# Fitting an antibody Fv to a bacterial cytoplasmic protein

This site on a bacterial cytoplasmic protein mixes lysines and glutamates with hydrophobic side chains across helices, strands and loops. A binder has to cover the nonpolar patches while accommodating the charges and backbone groups beside them.

Target sequence: MPDYIDAHEFSSNHKEQLSKDKICGCFYCLKIYNPNEIEEWIKDINGTAICPYCGIDSVIGESSGYSITVEFLSKMKKYWF

Starting Fv: VH: QVQLVQSGAEVKKPGSSVKVSCKASGYDLTDFITHWVRQAPGQGLEWIGYIFPYDGKTEYNQKFKDKATITADESTNTAYMELSSLRSEDTAVYYCARLHYADDYWGQGTLVTVSS VL: DIQMTQSPSTLSASVGDRVTITCSASSSINFLHWYQQKPGKAPKLLIYTNDDLESGVPARFSGSGSGTEFTLTISSLQPDDFATYYCHQDENGRLTFGQGTKVEVK

Predicted complex (target, then binder):
Amino acid sequence: MPDYIDAHEFSSNHKEQLSKDKICGCFYCLKIYNPNEIEEWIKDINGTAICPYCGIDSVIGESSGYSITVEFLSKMKKYWF
Amino acid sequence: QVQLVQSGAEVKKPGSSVKVSCKASGYDLTDFITHWVRQAPGQGLEWIGYIFPYDGKTEYNQKFKDKATITADESTNTAYMELSSLRSEDTAVYYCARLHYADDYWGQGTLVTVSS
Amino acid sequence: DIQMTQSPSTLSASVGDRVTITCSASSSINFLHWYQQKPGKAPKLLIYTNDDLESGVPARFSGSGSGTEFTLTISSLQPDDFATYYCHQDENGRLTFGQGTKVEVK
Repeated sequence: MPDYIDAHEFSSNHKEQLSKDKICGCFYCLKIYNPNEIEEWIKDINGTAICPYCGIDSVIGESSGYSITVEFLSKMKKYWF
Repeated sequence: QVQLVQSGAEVKKPGSSVKVSCKASGYDLTDFITHWVRQAPGQGLEWIGYIFPYDGKTEYNQKFKDKATITADESTNTAYMELSSLRSEDTAVYYCARLHYADDYWGQGTLVTVSS
Repeated sequence: DIQMTQSPSTLSASVGDRVTITCSASSSINFLHWYQQKPGKAPKLLIYTNDDLESGVPARFSGSGSGTEFTLTISSLQPDDFATYYCHQDENGRLTFGQGTKVEVK
């Protein structure tokens, strides 16, 4: 499968991983930022980030192993949205 | 090996236009944003805009919105920047670049000289 | 767009000196990058995302800062380091550069 399809599994239940990341991005609004800007979390088993700019639970961090770039996020957006 | 090769130097008269090419090799131009940056003699770097051919999106520095037109030809793996209504202040070296965190690639630059 | 202001514009230094260049953003940004440029050459990336050293860049280069204030430091200036340095930001995919800092021989 293309890597931007496989990456989706790293967009939920990822609060601990995101807390260690320097870089994350939202594949809905395409903004890239430091995870310390995240203020709202879905209270699921491990915590799922809500994008502080658009309010969608579509945040992926660098700890996923994928490059957090506008290019990559744009491909995710096109597929998932 | 990733490489960006630009077209050669141009000498232009005020009021004319110029189209600078940027041929990518070693990767598919469609998958990456290509930026254009200029540098007037003895001056700093100035961002012009970008194209992302994957979705056709362009963005422009407001200063260049009515001056520059950025396009891409995916069949030749080449990005283009056209400058219109040239003035002497447009004399600069123009760069194309793929800027991707640690993966940073620049063309060699194209000198555009605008003089009467 | 976010304006980047570098200080100083020109810096005279000797080999072995500690060199510090600052960059201020007009509003808070997430990530700041540093470039080195020598005459007739394209810019060369030194530091990305505030403090990450590009491959092949000597360890005497370091970056720091967050928010609106950022610093490039050369711990012990070498002959190869006489060049012009630019900061740049890419918030929301829109780039702006500092005006540059020329580091020249004292």

All structures here are modeled, and every effect on binding is a prediction rather than a measurement. Binder residues carry H: for the heavy chain or L: for the light chain, and unprefixed residues belong to the target. Numbering is sequential along each chain. Each variant is one swap in the baseline, the best design so far.

## 1. H:Tyr54 to Arg

In CDR-H2, H:Tyr54 rests against the helical Lys75 and Lys78. The swap is predicted to be strongly unfavorable for binding. The variant has no reliable modeled pose, so its contacts are unknown, but a positive charge beside these lysines probably repels them. The baseline stands.

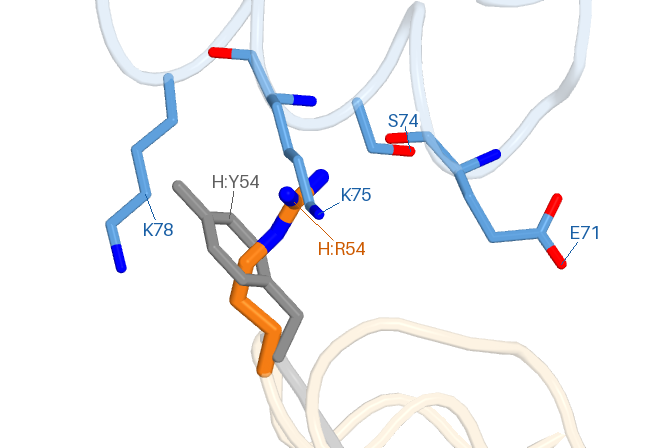
H:Tyr54 to Arg, overlaid on the earlier pose near Glu71, Ser74, Lys75 and Lys78, with the old side chain gray, the new one orange and target residues blue. Dashes in these pictures mark polar contacts in a single prediction; a bond that most other predictions lack is treated as absent in the text.

## 2. L:Asn92 to Leu

L:Asn92, in CDR-L3, hydrogen-bonds to Lys31. This swap is predicted to enhance affinity and enters the baseline. Leucine packs against Leu30 and Lys31, suggesting that this strand rewards nonpolar contact, which the lysine's carbon chain can supply. Elsewhere, H:Phe52 takes over packing on Lys75 from H:Asp31, H:Tyr54 bonds to Tyr4, and L:Asn30 trades hydrogen bonds with Glu37 and the Asn34 backbone for one with the Ile32 backbone.

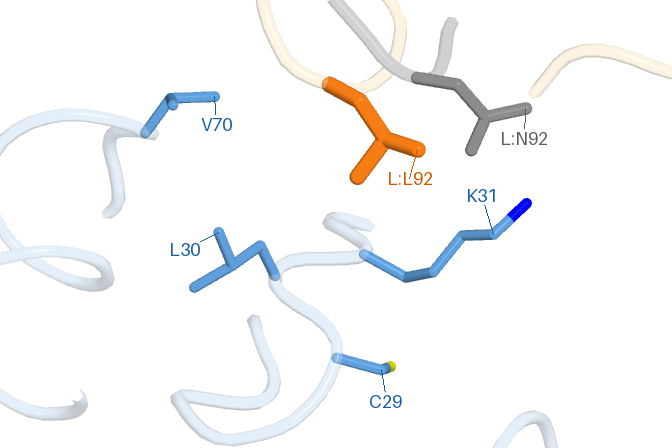
L:Asn92 to Leu, with Leu30, Lys31 and Val70.

## 3. H:Phe32 to Tyr

H:Phe32, in CDR-H1, only grazes Glu71. All told, the variant is expected to bind about as well as the baseline, which stays. Tyrosine is just as peripheral, so its hydroxyl apparently adds little.

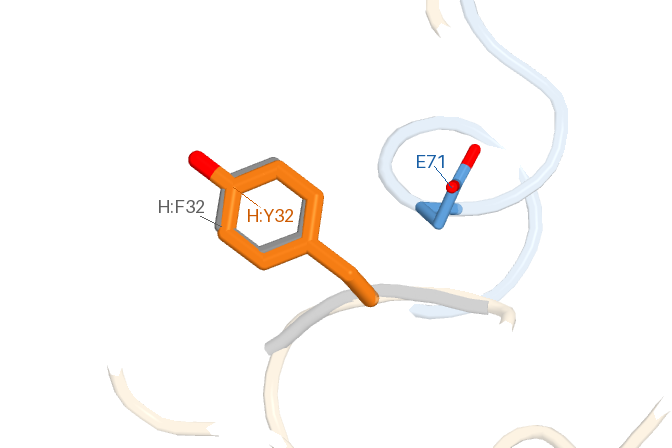
H:Phe32 to Tyr, with Glu71.

## 4. L:Asn30 to Ser

In CDR-L1, L:Asn30 lies against Ile32 and Tyr33 and hydrogen-bonds to Tyr53 and the Ile32 backbone. The predicted binding call is a gain, and serine is carried forward. It keeps the Tyr33 contact and bonds to Glu37, while neighboring L:Phe31 reaches Asn34. A small hydroxyl side chain may let the loop seat more closely.

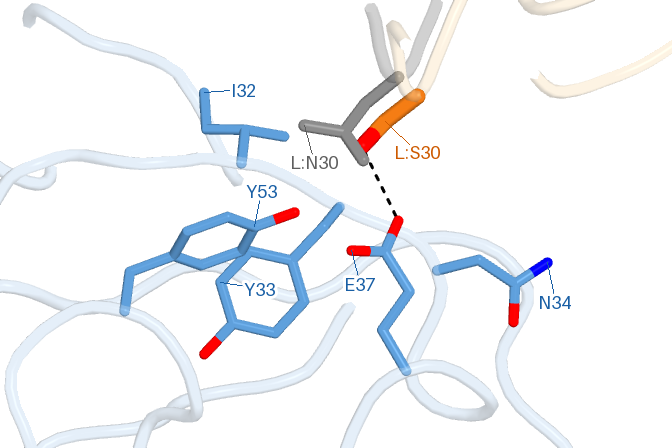
L:Asn30 to Ser, with Ile32, Tyr33, Glu37 and Tyr53.

## 5. L:Gly93 to Asp

L:Gly93, in CDR-L3, makes only marginal contact with Val70. The swap is computed to be unfavorable for binding and is dropped. Aspartate packs on Val70 but brings its negative charge close to Glu71, the likely cost. H:Phe52 also loses Lys75.

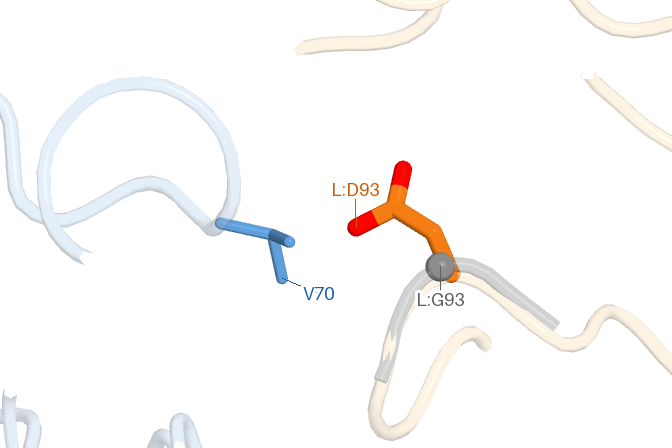
L:Gly93 to Asp, with Val70.

## 6. H:His100 to Asn

H:His100, in CDR-H3, sits against the loop residue Thr69. The predicted effect is affinity-enhancing, and asparagine joins the baseline. It gives up that packing and hydrogen-bonds to Glu71. A compact amide donor seems to suit this carboxylate.

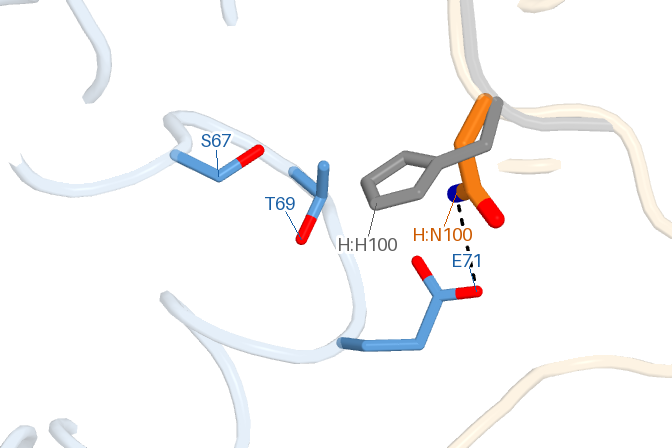
H:His100 to Asn, with Thr69 and Glu71.

## 7. L:Phe31 to Leu

L:Phe31, in CDR-L1, spans Lys22, Ile23, Ile32, Tyr33 and Asn34. Overall, the variant is predicted to bind far more weakly, so phenylalanine stays. Leucine covers only Ile32 and Tyr33. Although L:Ser30 and L:Thr49 pick up contacts, H:Phe52 loses Ser74, H:Tyr101 loses Thr69, and the L:Thr49 backbone releases Lys22. The broad ring probably helps position the whole Fv.

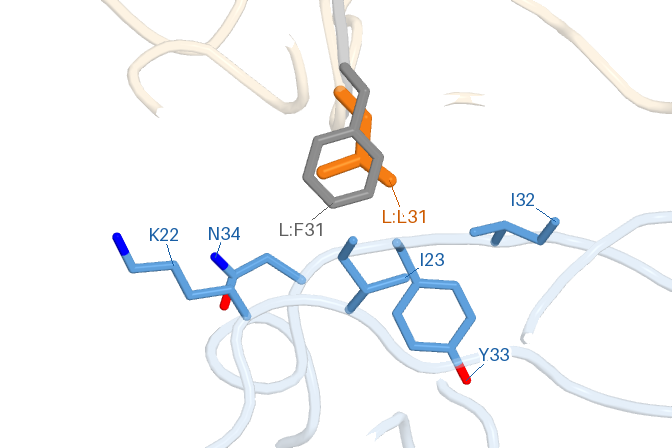
L:Phe31 to Leu, with Lys22, Ile23, Ile32, Tyr33 and Asn34.

## 8. L:Asp51 to Leu

In CDR-L2, L:Asp51 forms a salt bridge with Lys22. The computed call for binding is a loss, and the baseline holds. Leucine finds no lasting partner. Lys22 also slips from L:Phe31 and the L:Thr49 backbone, and H:Tyr101 leaves Thr69. The charge pair likely holds this flexible lysine in place for its other partners.

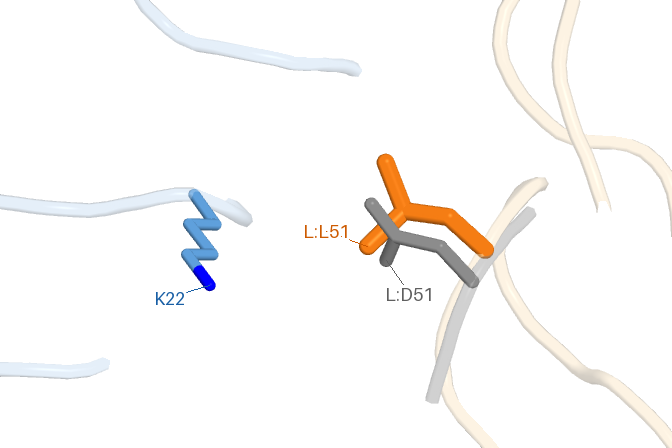
L:Asp51 to Leu, with Lys22.

## 9. H:Ile33 to Val

H:Ile33, in CDR-H1, packs on Val70 and Glu71, and its backbone hydrogen-bonds to Glu71. Shortening it is predicted to be unfavorable for binding, so isoleucine remains. Valine keeps its hold on Glu71 but loses Val70, while H:Tyr101 loses Thr69. The extra carbon appears necessary to reach the helix's nonpolar patch.

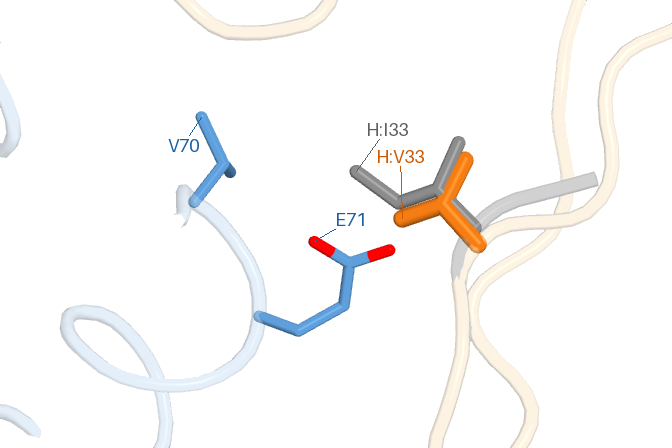
H:Ile33 to Val, with Val70 and Glu71.

## 10. L:Phe31 to Asn

The L:Phe31 ring covers the surface from Lys22 and Ile23 across to Asn34. This swap is modeled as sharply affinity-reducing and is discarded. Asparagine bonds to the Ile32 backbone but retains none of the packing. H:Tyr101 stops packing on Ile68 and Thr69, and the L:Thr49 backbone bond disappears. A small amide seems unable to replace the ring's surface.

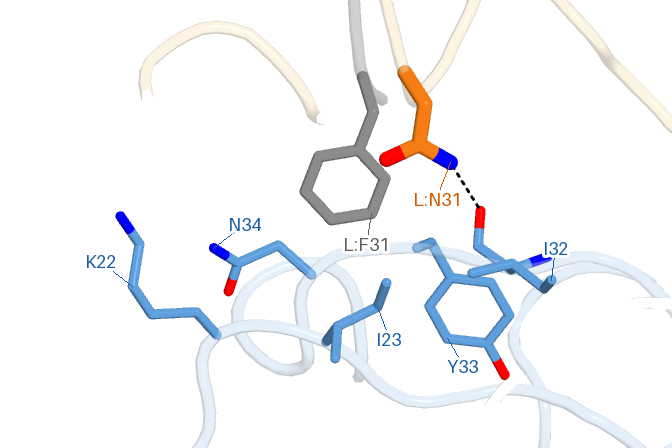
L:Phe31 to Asn, with Lys22, Ile23, Ile32, Tyr33 and Asn34.

## 11. L:Thr49 to Glu

L:Thr49, in CDR-L2, hydrogen-bonds to Lys22 through its backbone and side chain. On balance, the variant is expected to bind much more weakly, and threonine stays. Glutamate keeps only the backbone bond and forms no salt bridge, while H:Tyr101 loses its hold on Ile68 and Thr69. Despite its complementary charge, glutamate may be too long for this spot.

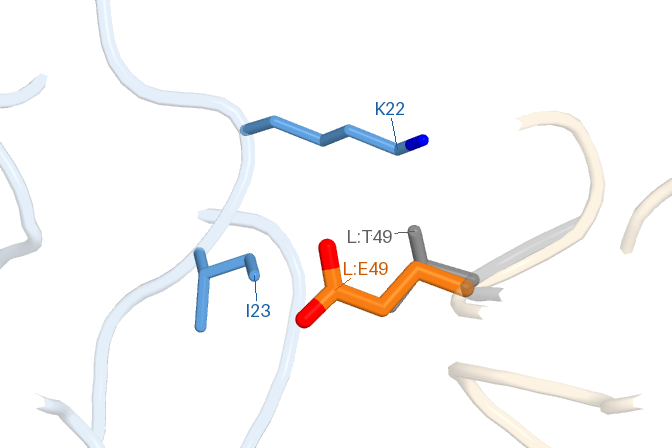
L:Thr49 to Glu, with Lys22 and Ile23.

## 12. H:Ile33 to Lys

H:Ile33 meets the target helix at Val70 and Glu71. The predicted call for binding is a large loss, leaving the baseline unchanged. No trustworthy pose emerges. Although Glu71 offers an opposite charge, a long, charged side chain probably fits poorly where isoleucine covers Val70.

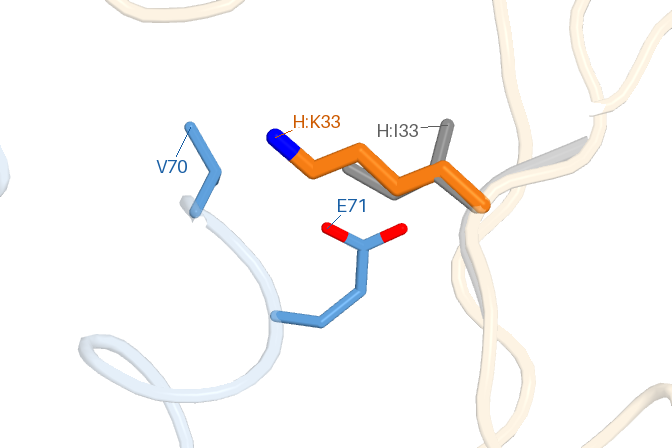
H:Ile33 to Lys, overlaid on the earlier pose, with Val70 and Glu71.

## 13. L:Phe31 to Tyr

L:Phe31 presses on Ile23, Ile32 and Tyr33, flanked by Lys22 and Asn34. Adding a hydroxyl is computed to be unfavorable for binding, though less so than leucine or asparagine, and is not kept. Tyrosine preserves the central packing but meets Lys22 and Asn34 through backbone hydrogen bonds instead, also bonding to the Tyr33 backbone. These bonds may not repay the cost of burying a polar group.

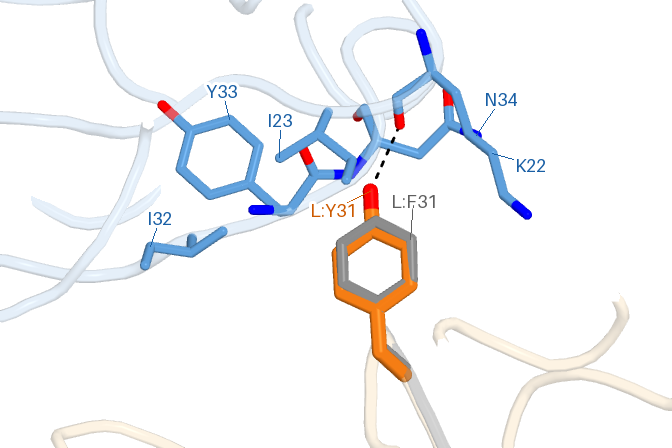
L:Phe31 to Tyr, with Lys22, Ile23, Ile32, Tyr33 and Asn34.

## 14. L:Leu92 to Ser

L:Leu92 lies against Leu30 and Lys31. The swap is predicted to reduce affinity, so leucine is retained. Serine merely brushes these residues and Val70. Together with the asparagine result, this points to a need for nonpolar bulk.

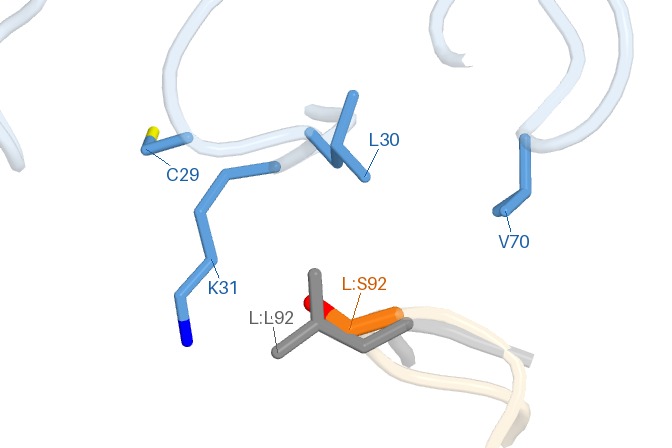
L:Leu92 to Ser, with Leu30, Lys31 and Val70.

## 15. H:Asn100 to Tyr

H:Asn100 hydrogen-bonds to Glu71. All told, this variant is modeled to bind more weakly, and the baseline stands. Tyrosine packs on Ser67, Thr69 and Glu71 but lacks the hydrogen bond. As with histidine, ring contact appears to be worth less than a well-placed amide.

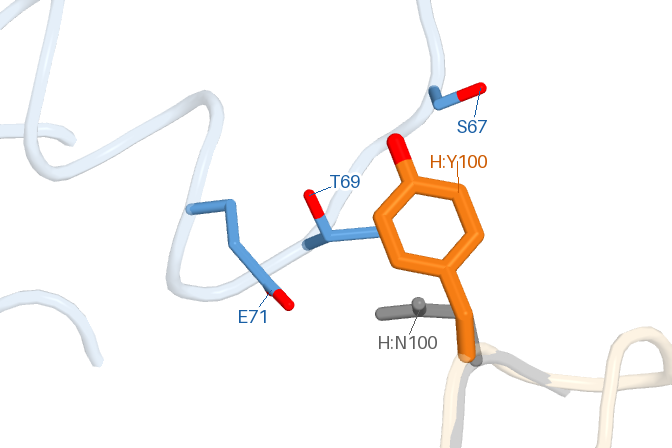
H:Asn100 to Tyr, with Ser67, Thr69 and Glu71.

## 16. L:Ser30 to Leu

L:Ser30 touches Tyr33 and hydrogen-bonds to Glu37. The expected binding call is a large loss, so serine stays. Leucine packs on Ile32 and Tyr33 but cannot bond to Glu37. L:Phe31 loses Lys22 and Asn34, and the L:Thr49 side chain releases Lys22, suggesting that the added bulk displaces the light chain.

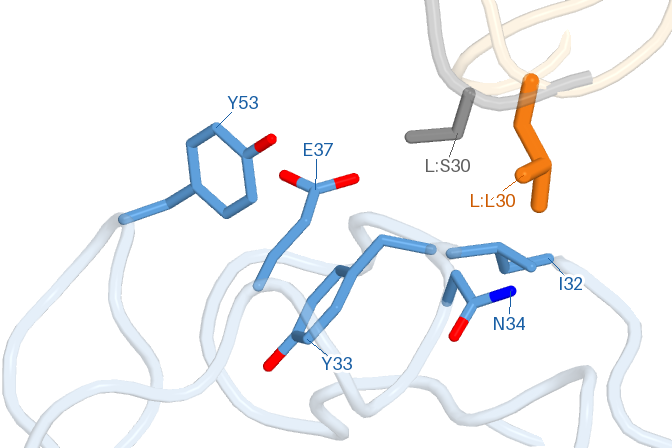
L:Ser30 to Leu, with Ile32, Tyr33, Asn34 and Glu37.

## 17. L:Ser30 to Val

L:Ser30 sits against Tyr33 with its hydroxyl bonded to Glu37. Valine is predicted to be unfavorable for binding, less severely than leucine, and is set aside. It keeps Tyr33, and H:Asn100 gains contact with Thr69, but the Glu37 bond is gone. Both small size and a hydrogen-bond donor seem to matter here.

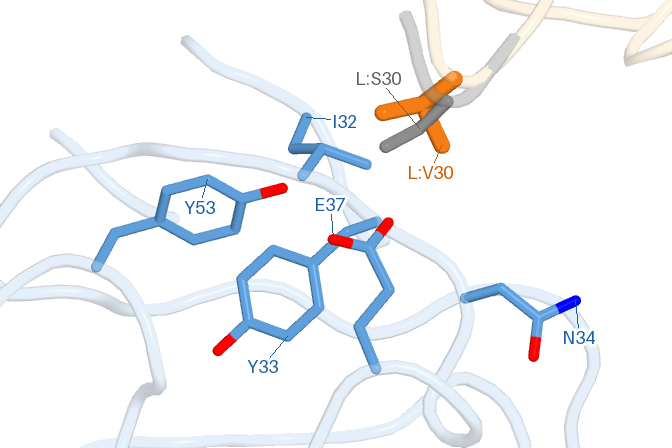
L:Ser30 to Val, with Tyr33 and Glu37.

## 18. H:Tyr54 to Asp

In this baseline, H:Tyr54 packs on Lys75. The swap is computed to be roughly affinity-neutral and is not adopted. Aspartate also contacts Lys75, without a salt bridge, while H:Phe52 loses Ser74. The ring thus looks dispensable, and arginine's predicted penalty more likely reflects its charge or length.

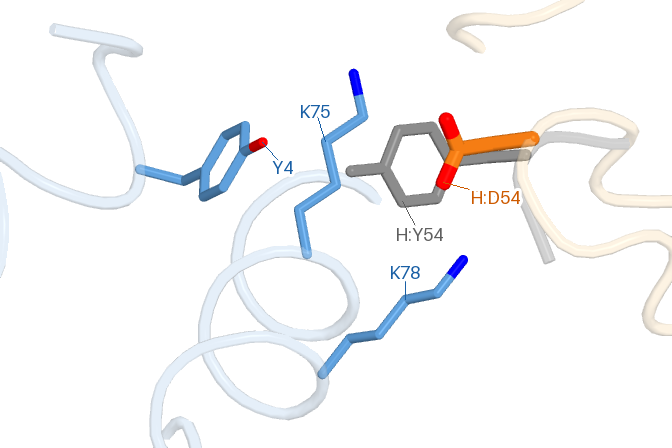
H:Tyr54 to Asp, with Tyr4, Lys75 and Lys78.

## The resulting design

The best design combines L:Asn92 to Leu, L:Asn30 to Ser and H:His100 to Asn. It is predicted to bind far better than the starting Fv, with a confidently modeled interface.

Final Fv: VH: QVQLVQSGAEVKKPGSSVKVSCKASGYDLTDFITHWVRQAPGQGLEWIGYIFPYDGKTEYNQKFKDKATITADESTNTAYMELSSLRSEDTAVYYCARLNYADDYWGQGTLVTVSS VL: DIQMTQSPSTLSASVGDRVTITCSASSSISFLHWYQQKPGKAPKLLIYTNDDLESGVPARFSGSGSGTEFTLTISSLQPDDFATYYCHQDELGRLTFGQGTKVEVK

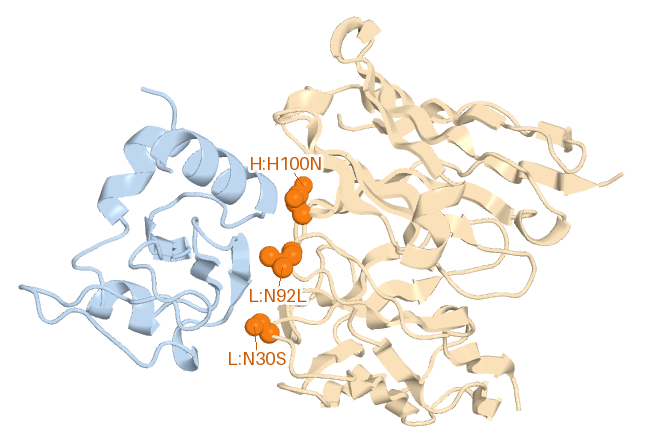
The whole final complex, with the target pale blue, the binder pale orange and side chains that differ from the start as orange spheres.

## What the predictions favor

On the light chain, the predictions favor phenylalanine at L:31, spread across Ile23, Ile32 and Tyr33, beside a small donor, L:Ser30, for Glu37. Lys22 prefers the short polar L:Thr49 and the acidic L:Asp51. Leu30 and Lys31 reward a hydrophobic side chain such as leucine at L:92.

On the heavy chain, they favor H:Ile33 to reach Val70 and H:Asn100 to bond with Glu71. H:32 tolerates phenylalanine or tyrosine, and H:54 tyrosine or aspartate. H:Tyr101, against Ile23, Ile68 and Thr69, loses contacts in many poorer variants but was never itself swapped. Also untested are the packing of H:Phe52 on the helix and the salt bridges from H:Asp31 to Lys75, L:Asp52 to Lys22 and L:Glu91 to Lys31.

The predictions disfavor arginine at H:54, aspartate at L:93, nonpolar bulk at L:30 and rings at H:100. They also argue against adding a charge just because its opposite is nearby, as at L:49 and H:33, or trading the packing of L:Phe31 for extra hydrogen bonds.